# Nanobody design against heavy metal-associated isoprenylated plant protein 47

This site sets a lysine- and arginine-rich helix beside an exposed β-strand, so a binder must accommodate positive charges, cover nonpolar patches and satisfy backbone hydrogen-bonding groups. The target is heavy metal-associated isoprenylated plant protein 47 from commelinids, possibly one domain of it. All structures and binding outcomes here are computed, not measured.

Target sequence: MKKEVVIKVQMNCDKCRRKAMKLAASADGVDSVKIDGEDKNQLVVVGEGVDPVILTGILRKKIGSSDIVKVEEKKKDDGEKKSEEPKIEPIAWYHYTPECCA

Starting nanobody: QVQLVESVGGLVQPGDSLRLSCAASGPTSRINAMAWFRQVPGKEREFVSHIFVDIGPYYADSVEGRFTISRDSAKRTVYLQMNTLAPEDTAAYYCAADTGYSWSRSNSDYFDSWGQGTLVTVSS

Folding the sequences together gives this model.
């Protein structure tokens, strides 16, 4: 089952955005990655077996503040439609500064 | 714009090895990944292998174990070592680079810089 995962990421520079793309592309099951959003602050990841929670955790650790915005299944039309993604509240992990752009 | 220049391919026998290279020039600091694709005339371009800068290589199933991608980051040159070549590996081989904000594992439309292609022929 293919998923589209949208994650809002604090990526304030081109280096951070490119690093975020590489991390997402390296995750298990990822087929495509795109930077989107008004301020180029959304990472759109499509893949089969993508774990949004694990990926968001990696981004928080390596890039910066990250929140899941949307998880949508790319359904097969066999009569069942999955609902829109559950909204996972941002984890206020830390007070730490992302090192990617500093 | 990143520019890519591929090495000359060749005509080889089944079981032979061949090494291709692809040299990047221009604003190479923008490169996220470099990849090899191949195309048999009349068919769609197919993914062979790619390498992310600072992460590591990735291969299509059909070539894993036989092909090795590597890079010399100081020169922005990527190599494709092709071992145990078979007639089905005959194709035009293209080097590609992704410098944009979109990437796909296998969709060549996501790579924004391309070499001219080089022909590899494995006789039967």
């Amino acid at each position: 089952m293919k998923k589209e995962v949208v994650i809002k990421v604090q990526m304030n520079c081109d280096k951070c955005r490119r690093k975020a793309m590489k991390l997402a592309a390296s995750a298990d099951g990822v087929d495509s990655v795109k930077i989107d959003g008004e301020d180029k602050n959304q990472l759109v990841v499509v893949g089969e077996g993508v774990d949004p929670v694990i990926l968001t955790g990696i981004l928080r650790k390596k890039i910066g503040s990250s929140d899941i915005v949307k998880v949508e299944e790319k359904k097969k039309d066999d009569g069942e439609k999955k609902s829109e993604e559950p909204k996972i509240e941002p984890i206020a992990w830390y007070h730490y500064t992302p090192e990617c752009c500093a | 714009q990143v520019q890519l220049v591929e090495s000359v391919g060749g005509l080889v026998q089944p079981g032979d090895s061949l090494r291709l290279s692809c040299a990047a020039s221009g604003p190479t600091s923008r490169i996220n990944a470099m990849a090899w694709f191949r195309q048999v005339p009349g068919k769609e371009r197919e993914f062979v292998s790619h390498i992310f800068v600072d992460i590591g290589p990735y291969y299509a199933d059909s070539v894993e174990g036989r092909f090795t991608i590597s890079r010399d980051s100081a020169k922005r040159t990527v190599y494709l070592q092709m071992n145990t070549l078979a007639p089905e590996d005959t194709a035009a081989y293209y080097c590609a680079a992704d410098t944009g904000y979109s990437w796909s594992r296998s969709n060549s439309d996501y790579f924004d810089s391309w070499g001219q292609g080089t022909l590899v022929t494995v006789s039967s």

Numbering is sequential along each chain, not an antibody scheme. The nanobody's CDR1 and CDR2 face the helix around target R18 and K22, while CDR3 runs along the strand, from target D31 to I35. Every swap is in the binder and is judged against the current lead, initially the starting nanobody.

## Step 1: R30T, F52Y, W103R

R30 in CDR1 hydrogen-bonds through its backbone to target R18. F52 in CDR2 rests on target K22 and A25, and W103 in CDR3 covers target A25, S32 and V33.

With these swaps, the binder is predicted to bind far less tightly. No reliable pose emerges. Replacing a large aromatic ring with a charge may be costly, but no swap is isolated.

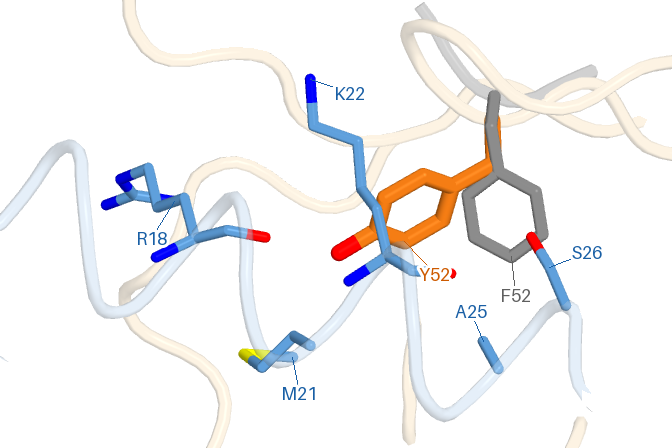
F52Y near target K22 and A25, with the old side chain gray, the new one orange and target residues blue. The close-ups each come from a single predicted structure, whose polar contacts are dashed; a bond that most other predictions lack is treated as absent in the text.

## Step 2: V53R, G100F, Y101G

V53 grazes target K22, and G100 grazes target R18 and M21. Y101 lies against target D14, R17, I35 and K40.

The set is predicted to be very detrimental to binding. The pose becomes uncertain, plausibly through losing the tyrosine ring or adding bulk nearby.

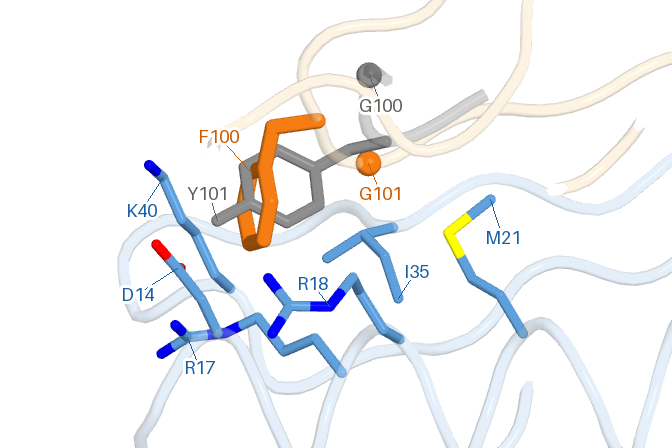
Y101G and G100F near target R17, R18 and I35.

## Step 3: I55L, T99H, G100S

I55 in CDR2 touches target K22. In CDR3, T99's backbone bonds to target R18, and G100 makes only glancing contact.

This variant's modelled interface binds better, and it becomes the current lead. The pose shifts: L55 meets target R18 and K19, binder F52 and V53 reach target R18, and binder R30 loses its bond there. H99 and S100 make no lasting contact, so they may act through loop shape.

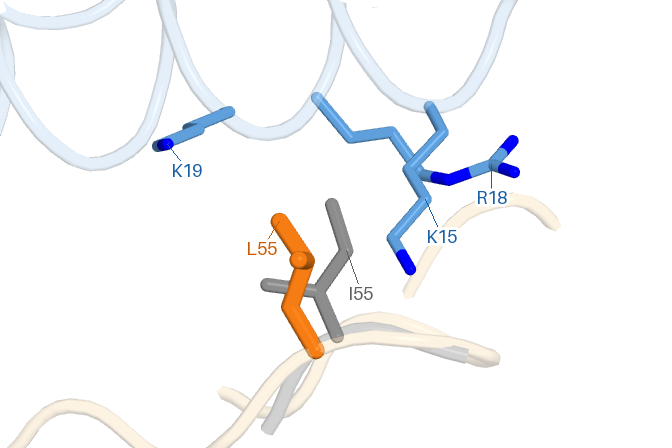
I55L near target K15, R18 and K19.

## Step 4: D98N, S102D, S104N

All three lie in CDR3. D98 has no stable contact, S102 brushes target M21, V33 and K34, and S104 touches target S32 and bonds to the target's D31 backbone.

With these swaps, the binder is predicted to bind more tightly, and all are carried forward. D102 lies against target K34, N104 keeps only the S32 contact, and N98 stays free. Binder D54 gains a salt bridge to target K22, and binder R30 regains its bond. Better charge pairing may explain the gain.

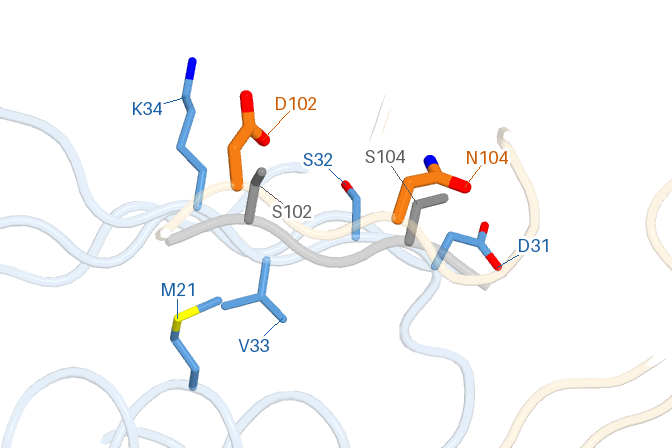
S102D and S104N near target D31, S32 and K34.

## Step 5: R30I, H99E, W103A

The backbones of R30 and H99 now both bond to target R18. W103 spans helix and strand, pairing its backbone with target V33.

These swaps are predicted to harm binding severely. The model cannot place the binder reliably, perhaps because alanine leaves the tryptophan's patch uncovered.

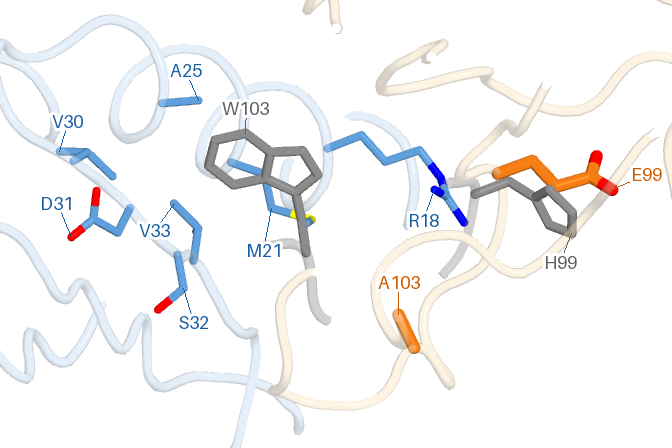
W103A and H99E near target R18, A25 and V33.

## Step 6: Y58L, Y101K, D102I

Y58 in CDR2 has no lasting contact. Y101 bonds to target D14 and I35, and D102 touches target K34.

The variant is predicted to bind far worse, with no dependable pose. Lysine beside target R17 and K40 may be repelled, while isoleucine removes a complementary charge.

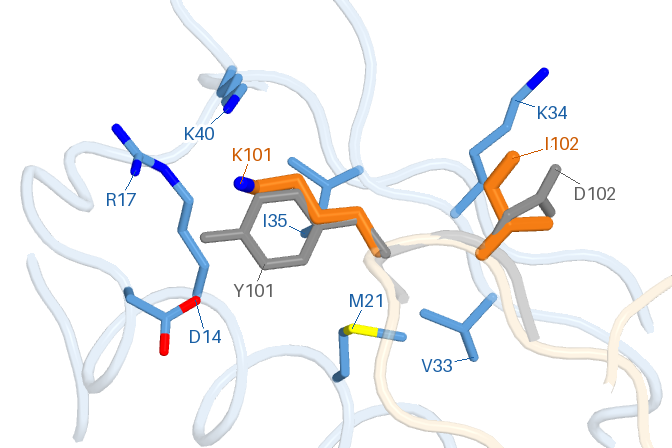
Y101K and D102I near target R17, K34 and K40.

## Step 7: S100H

S100 only skims target R18 and M21.

With S100H, the binder is predicted to bind much less tightly. Histidine skims the same residues, so contacts do not explain the loss. The loop may have little room for a ring here.

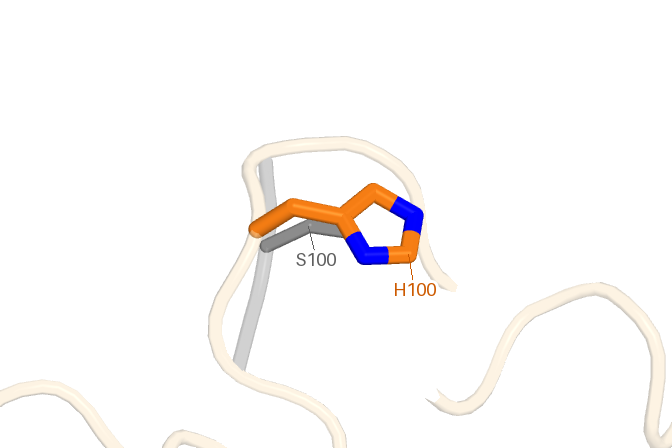
S100H, with no target residue close enough to draw.

## Step 8: F52N, D54Q, H99D

F52 rests on target K22 and A25, D54 pairs with that lysine, and H99's backbone bonds to target R18.

The combination is predicted to be strongly detrimental. D99 keeps the backbone bond, but N52 only grazes target A25 and S26, and Q54 touches S26 with no salt bridge. Binder N32 also loses its bond to target R18. A looser hold on the helix is the likely cost.

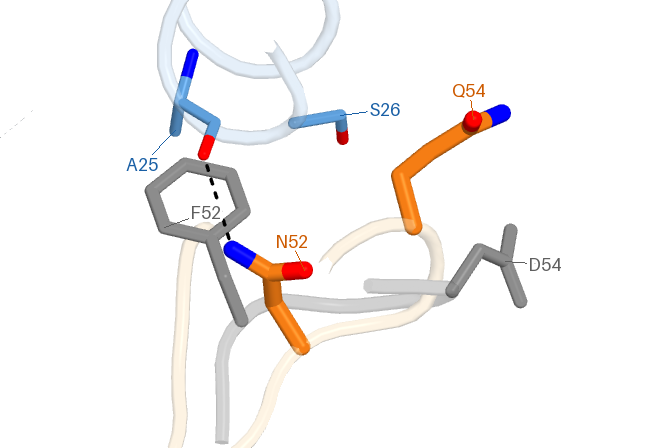
F52N and D54Q near target A25 and S26.

## Step 9: R30E, D54R, D102E

R30 contacts target R18, D54 pairs with target K22, and D102 touches target K34.

This variant's modelled interface binds worse. E30 and E102 preserve their contacts, whereas R54 hardly reaches target K22. Turning a salt bridge into a like-charge pair is the likeliest cause.

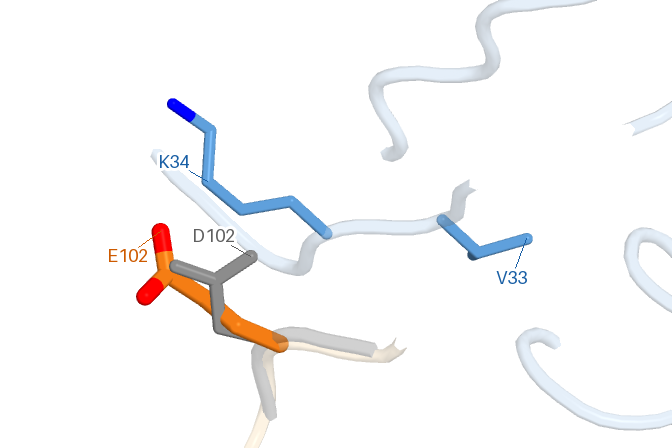
D102E near target V33 and K34.

## Step 10: Y58G, S100A, Y101R

Y58 has no steady partner, S100 skims the helix, and Y101 sits against target R17, R18, I35 and K40.

With these swaps, predicted binding is far weaker. No convincing pose remains. Arginine among three positive target residues is a plausible culprit.

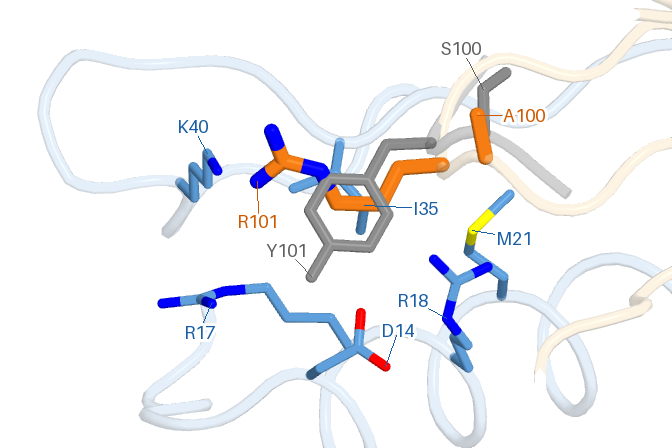
Y101R and S100A near target R17, R18 and K40.

## Step 11: L55A, Y101V, N104F

L55 now covers target K22, A25 and S26. Y101 reaches from the helix to target I35, and N104 touches target S32.

These swaps are predicted to be highly detrimental, leaving the pose unresolved. Valine is uncharged, so repulsion may not be the only hazard at 101; losing the ring could also matter.

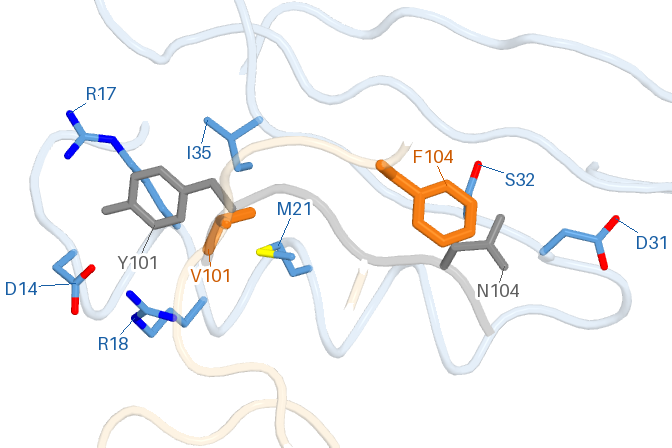
Y101V and N104F near target R17, S32 and I35.

## Step 12: V53S

V53 in CDR2 only brushes target K22.

The V53S interface is predicted to bind better, making this the current lead. S53 settles against target K22, and binder W103 adds contact with target D31. A smaller, polar side chain probably lets the loop approach the lysine more closely.

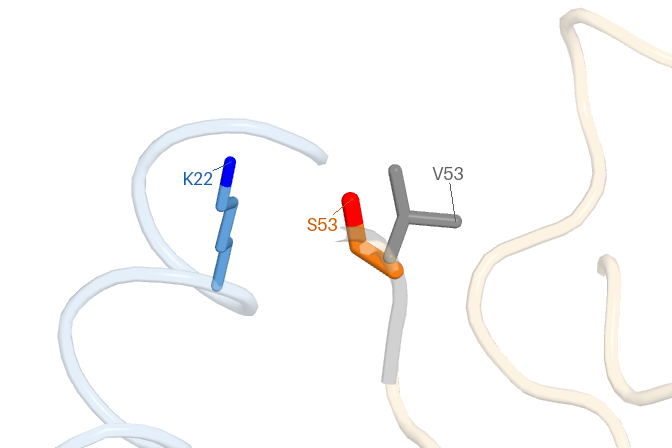
V53S near target K22.

## Step 13: S106D

S106 in CDR3 has no persistent target contact.

With S106D, the binder is predicted to bind about as tightly, and the swap is not kept. Aspartate finds no partner either, suggesting that negative charge alone adds little.

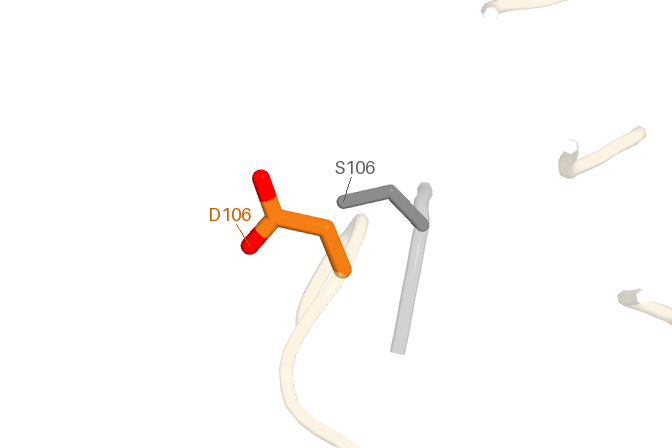
S106D, with no target residue close enough to draw.

## Step 14: F52K

F52 lies across target M21, K22 and A25.

F52K is predicted to be very detrimental, and no trustworthy pose remains. This lone swap shows that the position matters. Lysine probably covers the nonpolar patch poorly and repels target K22.

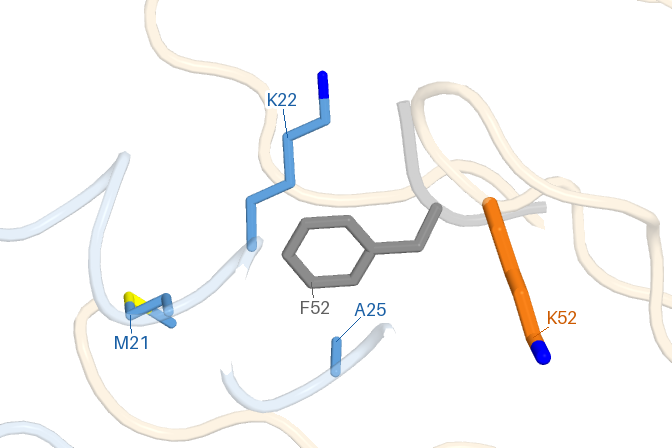
F52K near target M21, K22 and A25.

## Step 15: H99Q, W103Y, N104L

H99's backbone bonds to target R18. W103 covers target A25 and D31 through V33, and N104 touches target S32.

The variant is predicted to bind far worse, without a settled pose. Tyrosine may be too small to replace tryptophan, though the other swaps could be responsible.

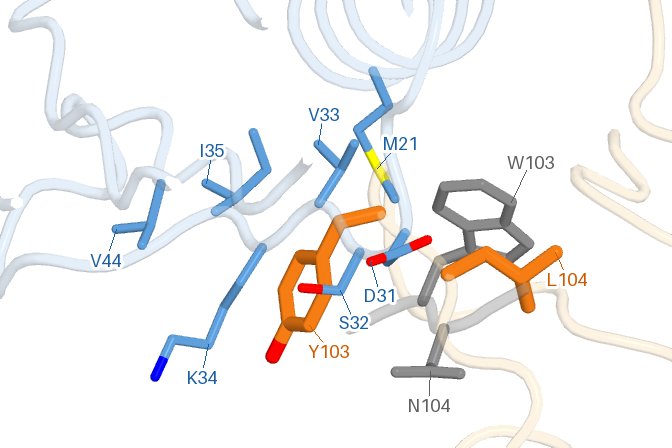
W103Y and N104L near target D31, S32 and V33.

## Step 16: L55G, Y101R, R105G

L55 covers the helix near target A25, and Y101 pairs with target I35. R105 in CDR3 forms a salt bridge with target D31 and bonds to the target's V30 and D31 backbone.

With these swaps, the binder is predicted to bind far less tightly. Its placement is uncertain, probably because several contacts are disrupted together.

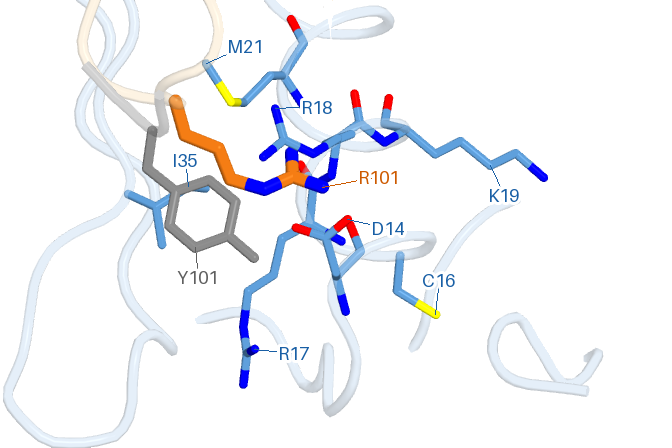
Y101R near target D14, R17 and I35.

## Step 17: Y101F

Y101 hydrogen-bonds to target D14 and lies against target R17, R18, I35 and K40.

Y101F is predicted to be roughly neutral, and tyrosine stays. Phenylalanine loses the D14 bond and K40 contact, but packs against target D14, R17, R18, M21 and I35 and keeps the backbone pairing. The ring seems to matter more than its hydroxyl.

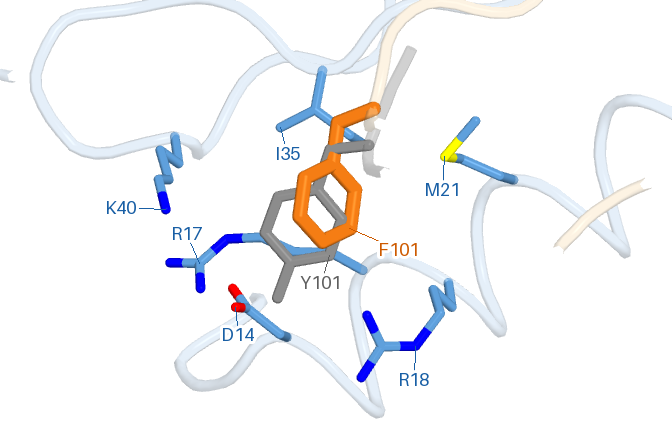
Y101F near target D14, R17 and I35.

## Step 18: D54S, S100R, R105W

D54 and R105 form salt bridges with target K22 and D31, respectively. S100 skims target R18 and M21.

This variant is predicted to bind much worse, with no credible pose. Losing both bridges or crowding position 100 could explain it.

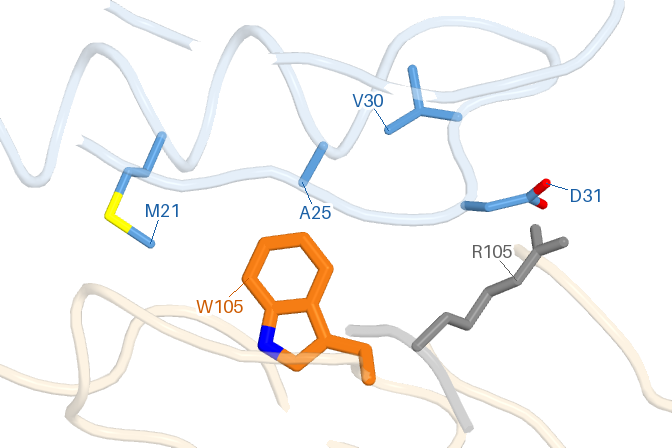
R105W near target V30 and D31.

## Step 19: L55V

L55 touches target K22, A25 and S26.

With L55V, predicted binding is about as tight, and leucine stays. Valine touches only target S26, suggesting that leucine's extra reach contributes little.

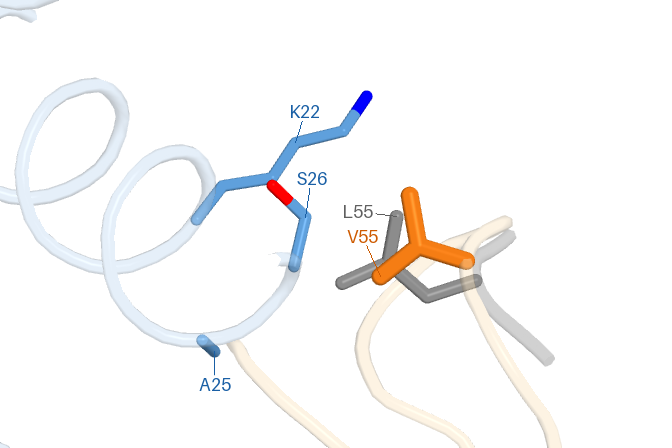
L55V near target K22, A25 and S26.

## What this target wants

The best design is the step 12 lead, carrying V53S, I55L, D98N, T99H, G100S, S102D and S104N. It has a confidently modelled interface and is predicted to bind far better than the start.

Final nanobody: QVQLVESVGGLVQPGDSLRLSCAASGPTSRINAMAWFRQVPGKEREFVSHIFSDLGPYYADSVEGRFTISRDSAKRTVYLQMNTLAPEDTAAYYCAANHSYDWNRSNSDYFDSWGQGTLVTVSS

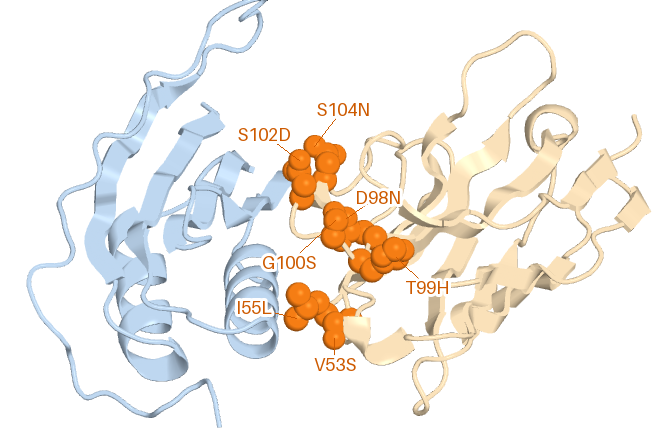
The final complex, with the target pale blue, the binder pale orange and changed side chains as orange spheres.

The predictions favor three aromatic anchors in the binder: F52 on the helix, tyrosine or phenylalanine at 101 beside target I35, and W103 across helix and strand. They also favor backbone pairing between CDR3 and the target strand, with complementary charges around it: binder D54 at target K22, binder D102 near target K34, and binder R105 at target D31. Support for W103 and these charges comes only from combined swaps.

Small polar serine suits binder position 53, and either leucine or valine serves at 55. The predictions argue against bulk at 100, removing the aromatic rings, and placing positive charge at 52, 54 or 101, where the target already presents lysine or arginine.